User: The binder covers a surface of helices and loops, including the C-terminal tail, on a cyanobacterial peptide ABC transporter substrate-binding protein.

The target sequence: MPEADWKRFRQVRESALERLCQRVLEECQAISADPSRSAYDRYLAIYELIHERDRDIANGFNNPRRSTAVIQLSILRSLDLVTPEEVAQFSPPIQAATTIGL

The starting minibinder: DVDADEVLRIILILARILKRVAKEVLEEAKEDGNEEVVRLLSIILKNLDYLIKEEEEKEGANEEDVEEALDQLADLRKRFLWVIRYFRRERRRQ

Backbone model:
């Protein structure tokens, strides 16, 4: 990844991580408030949700390197964590490489 | 003496092999209707195309170029192997 795109990726990654965490916290709140489930079932559902979302964090966010940032950005875009305005900040080759689909 | 251009050429050969295998698995995933595996392999394949294009367009390479290309290829291979393991598990559950 070119240096300018790498700097932009690091900034976008911070915003994308906050978006993912906010989304997960809202999902946890909905589960916790669900009157149709026992407290035990709500506890297990929250545990499973956090465990599943931790894999998304590992794949898209962990150990960001200049050499792996292109696939990490591809993953973030596929999870709908990057706005169109943020995408436009990248160079055209990086936009094309990270677009969803073949 | 290590020739960076020669090592980069080997990296590109390995990337093309990985791309060929990933395309075959992609077609199997499409036949199975496994949309998640299709999505993950499509991401990996686009990133392999980016790696191959960027390195083929370079004239002359240094050790830093080789290290970056090797790390990118190693990461893509690791992600591909995880997808294969996941896909095989899904097929057993059919």
């Amino acid at each position: 990844m070119p240096e300018a795109d790498w700097k932009r990726f690091r900034q976008v990654r911070e915003s994308a991580l906050e978006r993912l965490c906010q989304r997960v916290l809202e999902e946890c709140q909905a589960i916790s408030a669900d009157p149709s489930r026992s407290a035990y079932d709500r506890y297990l559902a929250i545990y499973e949700l956090i465990h599943e979302r931790d894999r998304d964090i590992a794949n898209g966010f962990n150990n960001p390197r200049r050499s792996t940032a292109v696939i990490q950005l591809s993953i973030l875009r596929s999870l709908d964590l990057v706005t169109p305005e943020e995408v436009a900040q990248f160079s055209p080759p990086i936009q094309a490489a990270t677009t969803i689909g073949l | 003496d290590v020739d960076a251009d020669e090592v980069l050429r080997i990296i590109l050969i390995l990337a093309r092999i990985l791309k060929r295998v990933a395309k075959e698995v992609l077609e199997e995933a499409k036949e199975d209707g496994n949309e998640e595996v299709v999505r993950l392999l499509s991401i990996i394949l686009k990133n392999l195309d980016y790696l191959i294009k960027e390195e083929e367009e370079k004239e002359g390479a240094n050790e830093e170029d080789v290290e970056e290309a090797l790390d990118q290829l190693a990461d893509l291979r690791k992600r591909f192997l995880w997808v294969i393991r996941y896909f095989r598990r899904e097929r057993r559950r059919q």

What holds them together?

Advisor: The binder's second and third helices lie against target Val70, Ile71 and their polar neighbours, with the second reaching the tail at Leu102. All structures and effects here are computed predictions, not measurements. Each mutant alters the binder's running best and is compared with it.

User: What happens with Lys46 to Val and Asp75 to Leu?

Advisor: Predicted binding is greatly reduced, and no reliable complex emerges. Lys46 in helix two normally hydrogen-bonds to target Gly101's backbone, which valine's side chain cannot do, while Asp75 in helix three rests against target Thr68. Either replacement could be responsible.

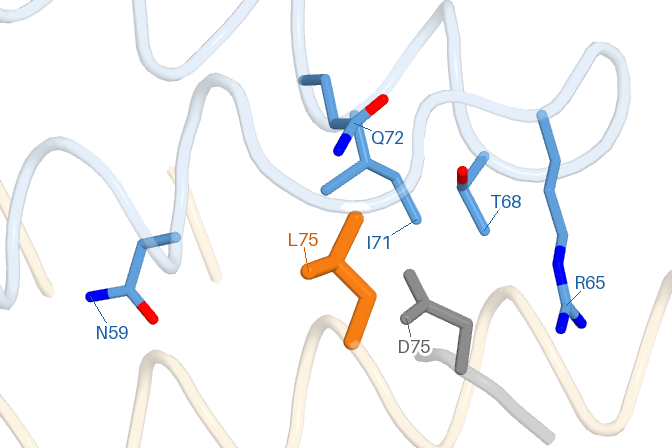
Asp75 to Leu near target Thr68, with the old side chain gray, the new orange and target residues blue. These views use one predicted model apiece and draw its polar contacts as dashes; the text goes by what most predictions agree on, which may be fewer bonds.

User: And Tyr50 to Met with Leu76 to Lys?

Advisor: This mutant ranks far worse, its placement uncertain. It removes an aromatic ring from target Val70, Ile94 and Ala97 and puts charge where Leu76 meets target Ile71. Both plausibly disturb hydrophobic packing.

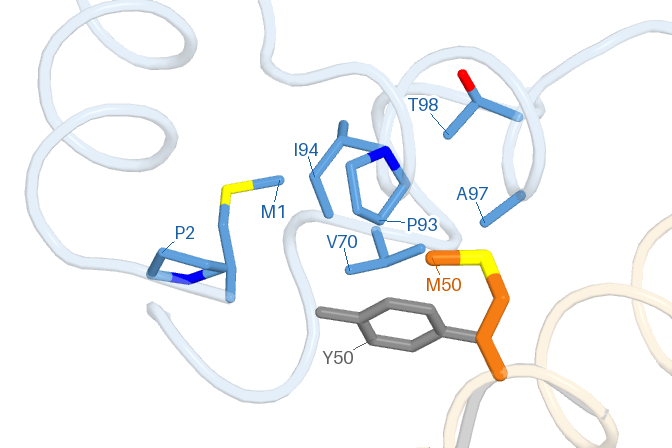
Tyr50 to Met near target Val70, Ile94 and Ala97.

User: What about Leu45 to Met, in helix two?

Advisor: Predicted binding is essentially unchanged. Both side chains only graze target Leu102, so Leu45 stays.

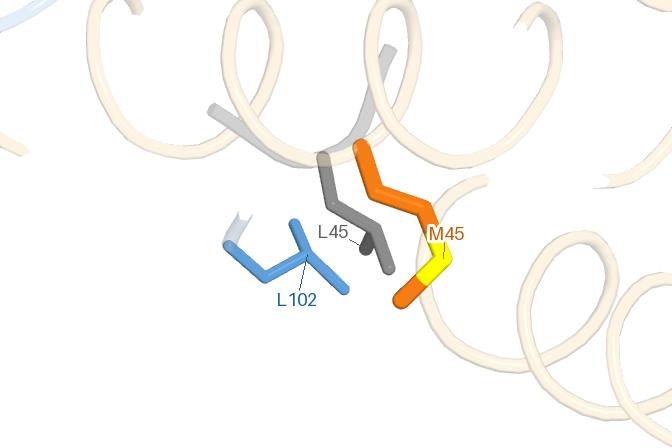
Leu45 to Met near target Leu102.

User: How about Val2 to Gly with Arg79 to Leu?

Advisor: The mutant is predicted to bind worse. Position 2, in a loop, makes no lasting target contact. Leu79 packs against target Thr68 and Ile71 but lacks arginine's hydrogen bond to target Asn59's backbone. Binder Arg39 and Asp71 also lose polar contacts, although Asp75 gains a salt bridge to target Arg65.

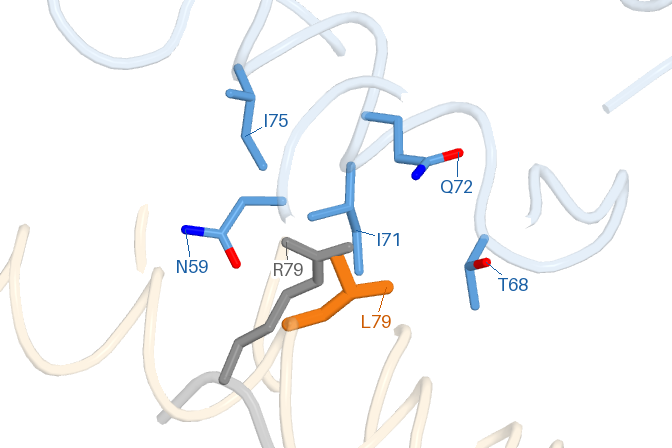
Arg79 to Leu near target Asn59, Thr68 and Ile71.

User: What do Lys46 to Glu and Asn47 to Asp do?

Advisor: They are predicted to diminish binding sharply, leaving no dependable arrangement. Asn47 ordinarily nestles against target Val70 and Ile71, hydrogen-bonding to Ile71's backbone and to Ser74. Carboxylates at 46 and 47 cannot donate hydrogen bonds, a possible explanation.

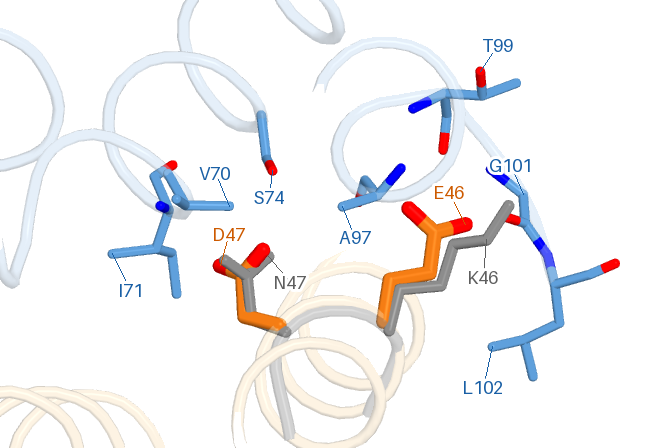
Lys46 to Glu and Asn47 to Asp near target Ile71, Ser74 and Gly101.

User: And Asn47 to Leu alone?

Advisor: It ranks far worse, with no trustworthy docking. Leucine is similar in size but cannot hydrogen-bond to target Ile71 or Ser74, suggesting that the amide matters.

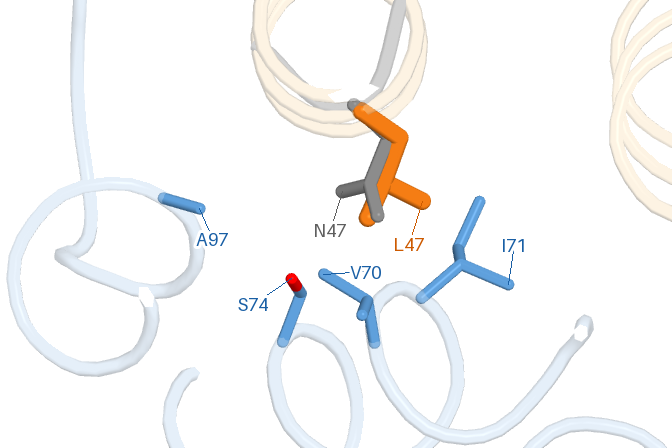
Asn47 to Leu near target Val70, Ile71 and Ser74.

User: What about Asp71 to Asn, in helix three?

Advisor: Predicted binding is reduced. The neutral amide loses the salt bridge to target Arg65 and the hydrogen bond to target Ser67, which it now only brushes. Charge appears important here, and a new hydrogen bond from binder Glu68 to target Met1's backbone does not compensate.

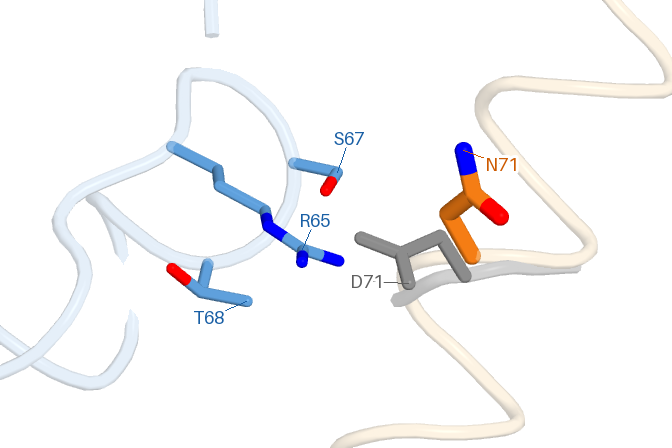
Asp71 to Asn near target Arg65 and Ser67.

User: How does Leu26 to Thr with Asn47 to Gln fare?

Advisor: It is predicted to bind much worse, and its position is unresolved. Leu26, in helix one, hardly reaches target Leu102. Glutamine keeps the amide but may be too long for Asn47's hydrogen bonds, though its effect is not isolated.

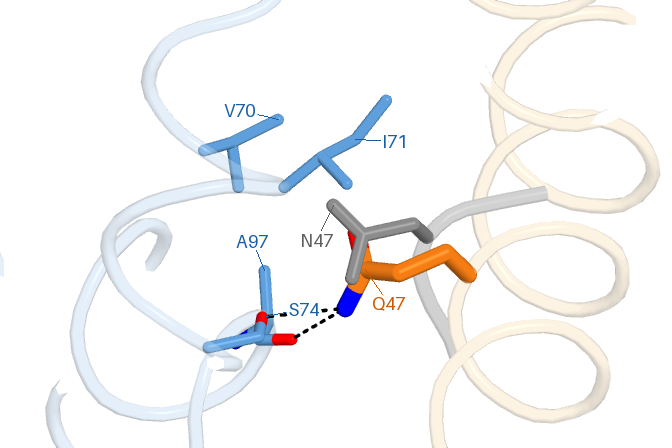
Asn47 to Gln near target Val70, Ile71 and Ser74.

User: And Tyr50 to Asp?

Advisor: Predicted binding is heavily reduced, with no credible complex. A small charged group probably cannot replace the ring's broad cover over target Val70, Ile94 and Ala97.

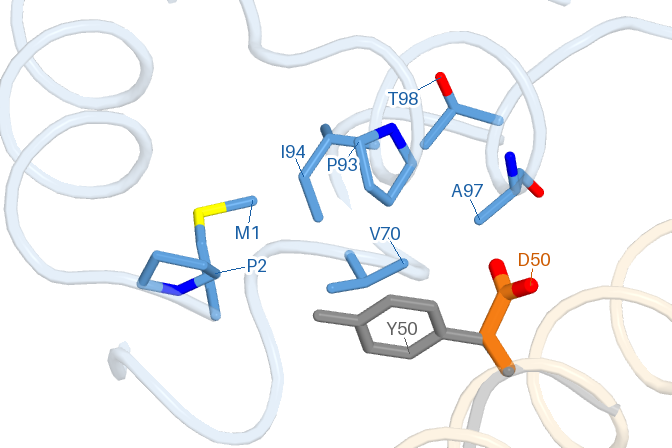
Tyr50 to Asp near target Val70, Ile94 and Ala97.

User: What about Asp75 to Gly with Arg79 to Gly?

Advisor: The pair ranks far worse and finds no convincing placement. The side chains that meet target Thr68, Asn59 and Ile71 are gone, and glycines may also loosen helix three.

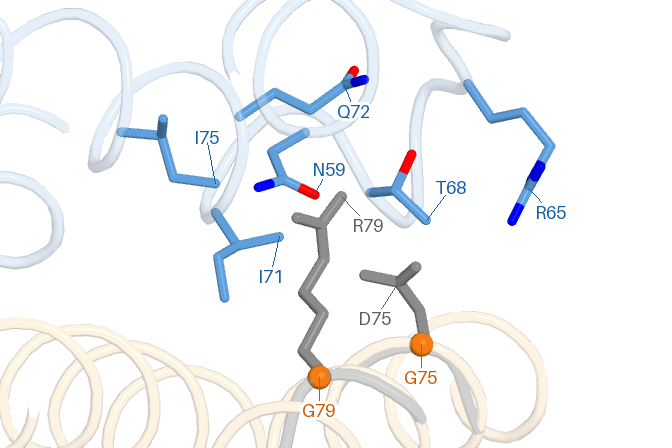
Asp75 to Gly and Arg79 to Gly near target Asn59, Thr68 and Ile71.

User: What does Gln72 to Phe do, in the same helix?

Advisor: It is predicted to boost binding. Glutamine only skims target Ser67, whereas the ring packs against target Val70 and Ile71, probably burying more hydrophobic surface. Binder Glu68 gains contact with target Ser67, and binder Asp75 with target Ile71, which binder Ile43 leaves. Phe72 joins the running best.

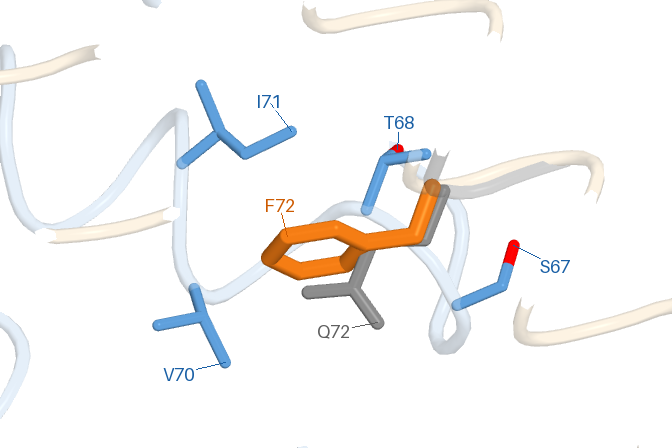
Gln72 to Phe near target Ser67, Val70 and Ile71.

User: And Asn47 to Trp with Arg79 to Asp?

Advisor: Predicted binding is greatly reduced, and the docking becomes unreliable. Tryptophan may crowd Asn47's site beside target Ser74, while aspartate cannot donate arginine's hydrogen bond to target Asn59.

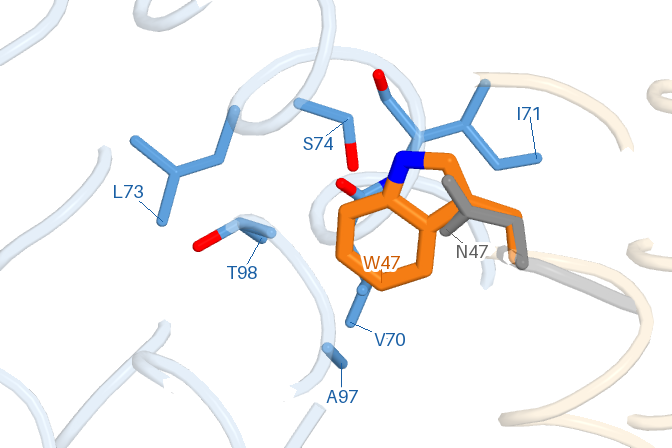
Asn47 to Trp near target Val70, Ile71 and Ser74.

User: How about Glu68 to Asp with Leu76 to Ala?

Advisor: This mutant ranks worse. Asp68, in helix three, preserves the salt bridge to target Arg66 and the packing on target Ser67. Ala76 falls short of target Ile71, and binder Phe72 and Asp75 lose contact with target Val70 and Ile71 respectively. Thinner packing is the likelier cause.

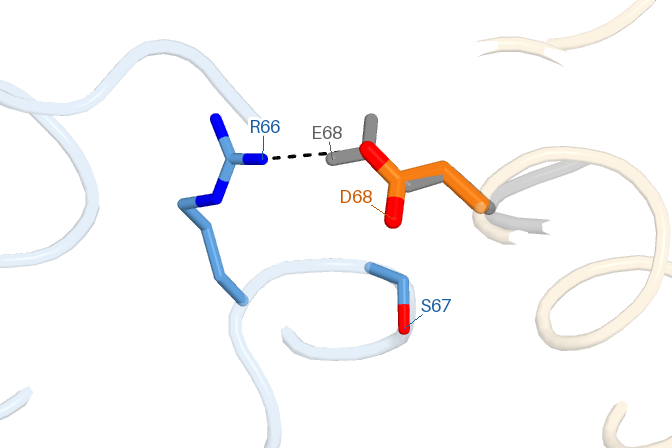
Glu68 to Asp near target Arg66 and Ser67.

User: And Leu45 to Ile with Glu68 to Asp?

Advisor: Predicted binding is improved, and both enter the running best. Ile45 packs against target Leu102, where leucine has no steady hold. Asp68 stays on target Ser67 but loses the Arg66 salt bridge, and binder Phe72 slips off target Val70. The tail contact may outweigh these losses, though neither replacement is tested alone.

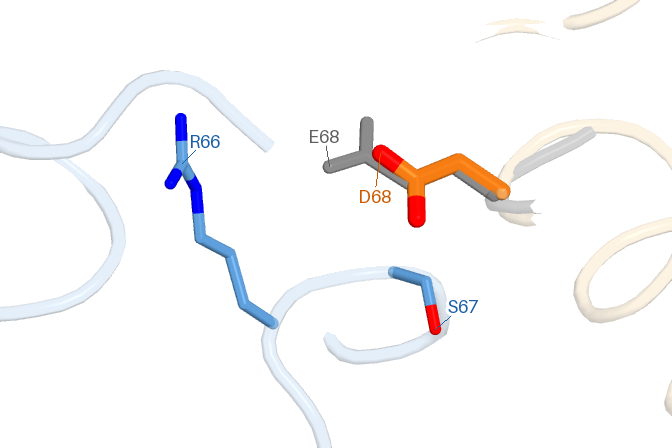
Glu68 to Asp beside target Arg66 and Ser67.

User: What about Asp68 to Gly with Leu76 to Tyr?

Advisor: It is predicted to bind far worse, with no well-defined complex. Glycine removes the side chain touching target Ser67, and tyrosine may be too bulky for leucine's place against target Ile71.

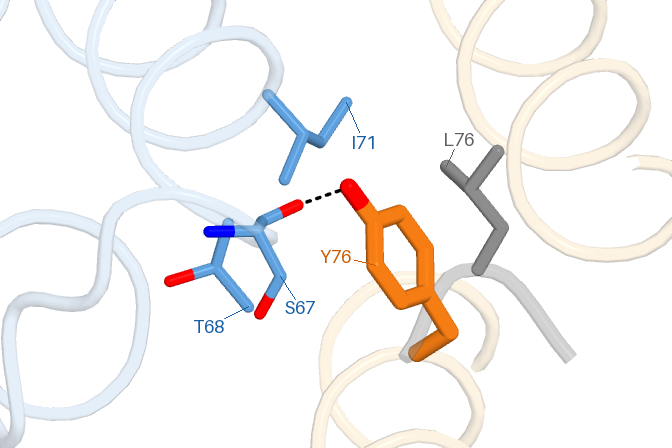
Leu76 to Tyr near target Ser67, Thr68 and Ile71.

User: And Ser42 to Met with Asp68 to Leu?

Advisor: Together they are predicted to diminish binding. Leu68 scarcely meets target Ser67. Met42, in helix two, retains serine's contact with target Leu102, and binder Ile43 gains target Ile100. However, binder Ile45 loses Leu102 and binder Lys46 loses its hydrogen bond to target Gly101, perhaps because methionine displaces the tail.

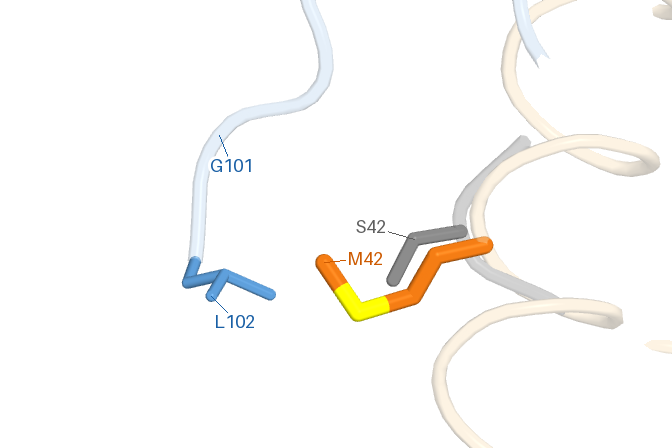
Ser42 to Met near target Gly101 and Leu102.

User: What happens with Leu26 to Tyr and Leu40 to Met?

Advisor: The mutant ranks better and becomes the running best. Tyrosine's longer reach turns a glancing touch on target Leu102 into packing, while position 40, in helix two, has no steady target contact either way. Binder Ser42 gains target Gly101, and binder Lys46 gains target Leu102 and a hydrogen bond to Ala96's backbone. Binder Glu36 also escapes the like charge of target Asp56, although binder Arg39 and Lys46 shed some packing. A better-held tail is plausible, but the credit cannot be divided.

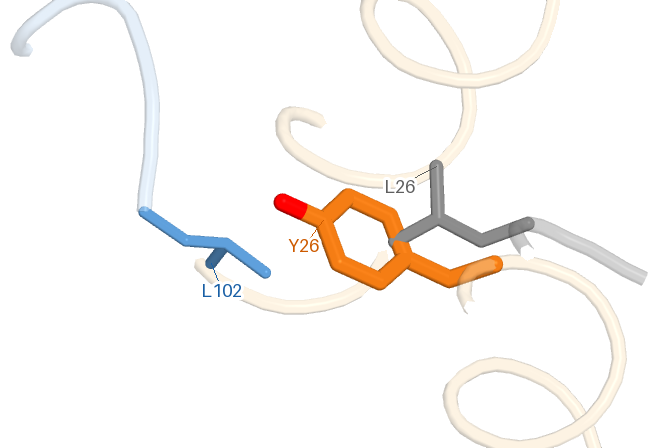
Leu26 to Tyr near target Leu102.

User: And Trp82 to Gln, in helix three?

Advisor: Predicted binding is about the same, so Trp82 stays. Tryptophan makes no lasting target contact, and glutamine just brushes target Asn59. Binder Glu64 gains a salt bridge to target Arg66, while binder Phe72 loses target Val70.

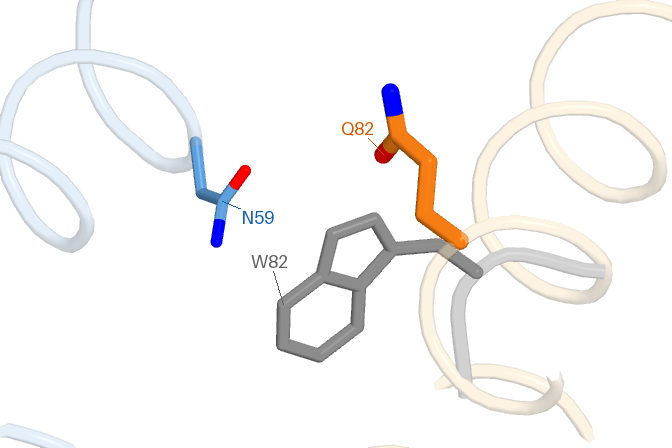
Trp82 to Gln near target Asn59.

User: Which design comes out on top?

Advisor: The one carrying Leu26 to Tyr, Leu40 to Met, Leu45 to Ile, Glu68 to Asp and Gln72 to Phe. It ranks far better than the start, with a confidently predicted interface.

Its sequence: DVDADEVLRIILILARILKRVAKEVYEEAKEDGNEEVVRMLSIIIKNLDYLIKEEEEKEGANEEDVEDALDFLADLRKRFLWVIRYFRRERRRQ

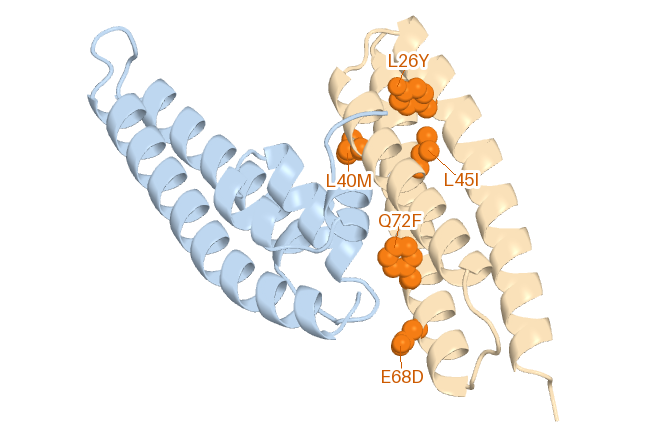
The final complex, target pale blue and binder pale orange, with side chains differing from the start as orange spheres.

User: What does this target want from a binder?

Advisor: The predictions favor hydrophobic cover over target Val70, Ile71, Ile94 and Ala97, supplied by binder Tyr50, Phe72 and Leu76. They also favor enclosing target Leu102 with binder Tyr26, Ile45 and a small Ser42, though that evidence comes from paired replacements.

Polar contacts appear to need specific partners: binder Asn47's compact amide for target Ile71's backbone and Ser74, binder Asp71's charge for target Arg65, and long donors at binder Lys46 and Arg79 for the backbone of the target's tail and Asn59. Keeping those residues is favored. Mutants rank worse when they make these anchors hydrophobic, put charge on the hydrophobic patch, resize Leu76 or introduce glycine along the binder's third helix.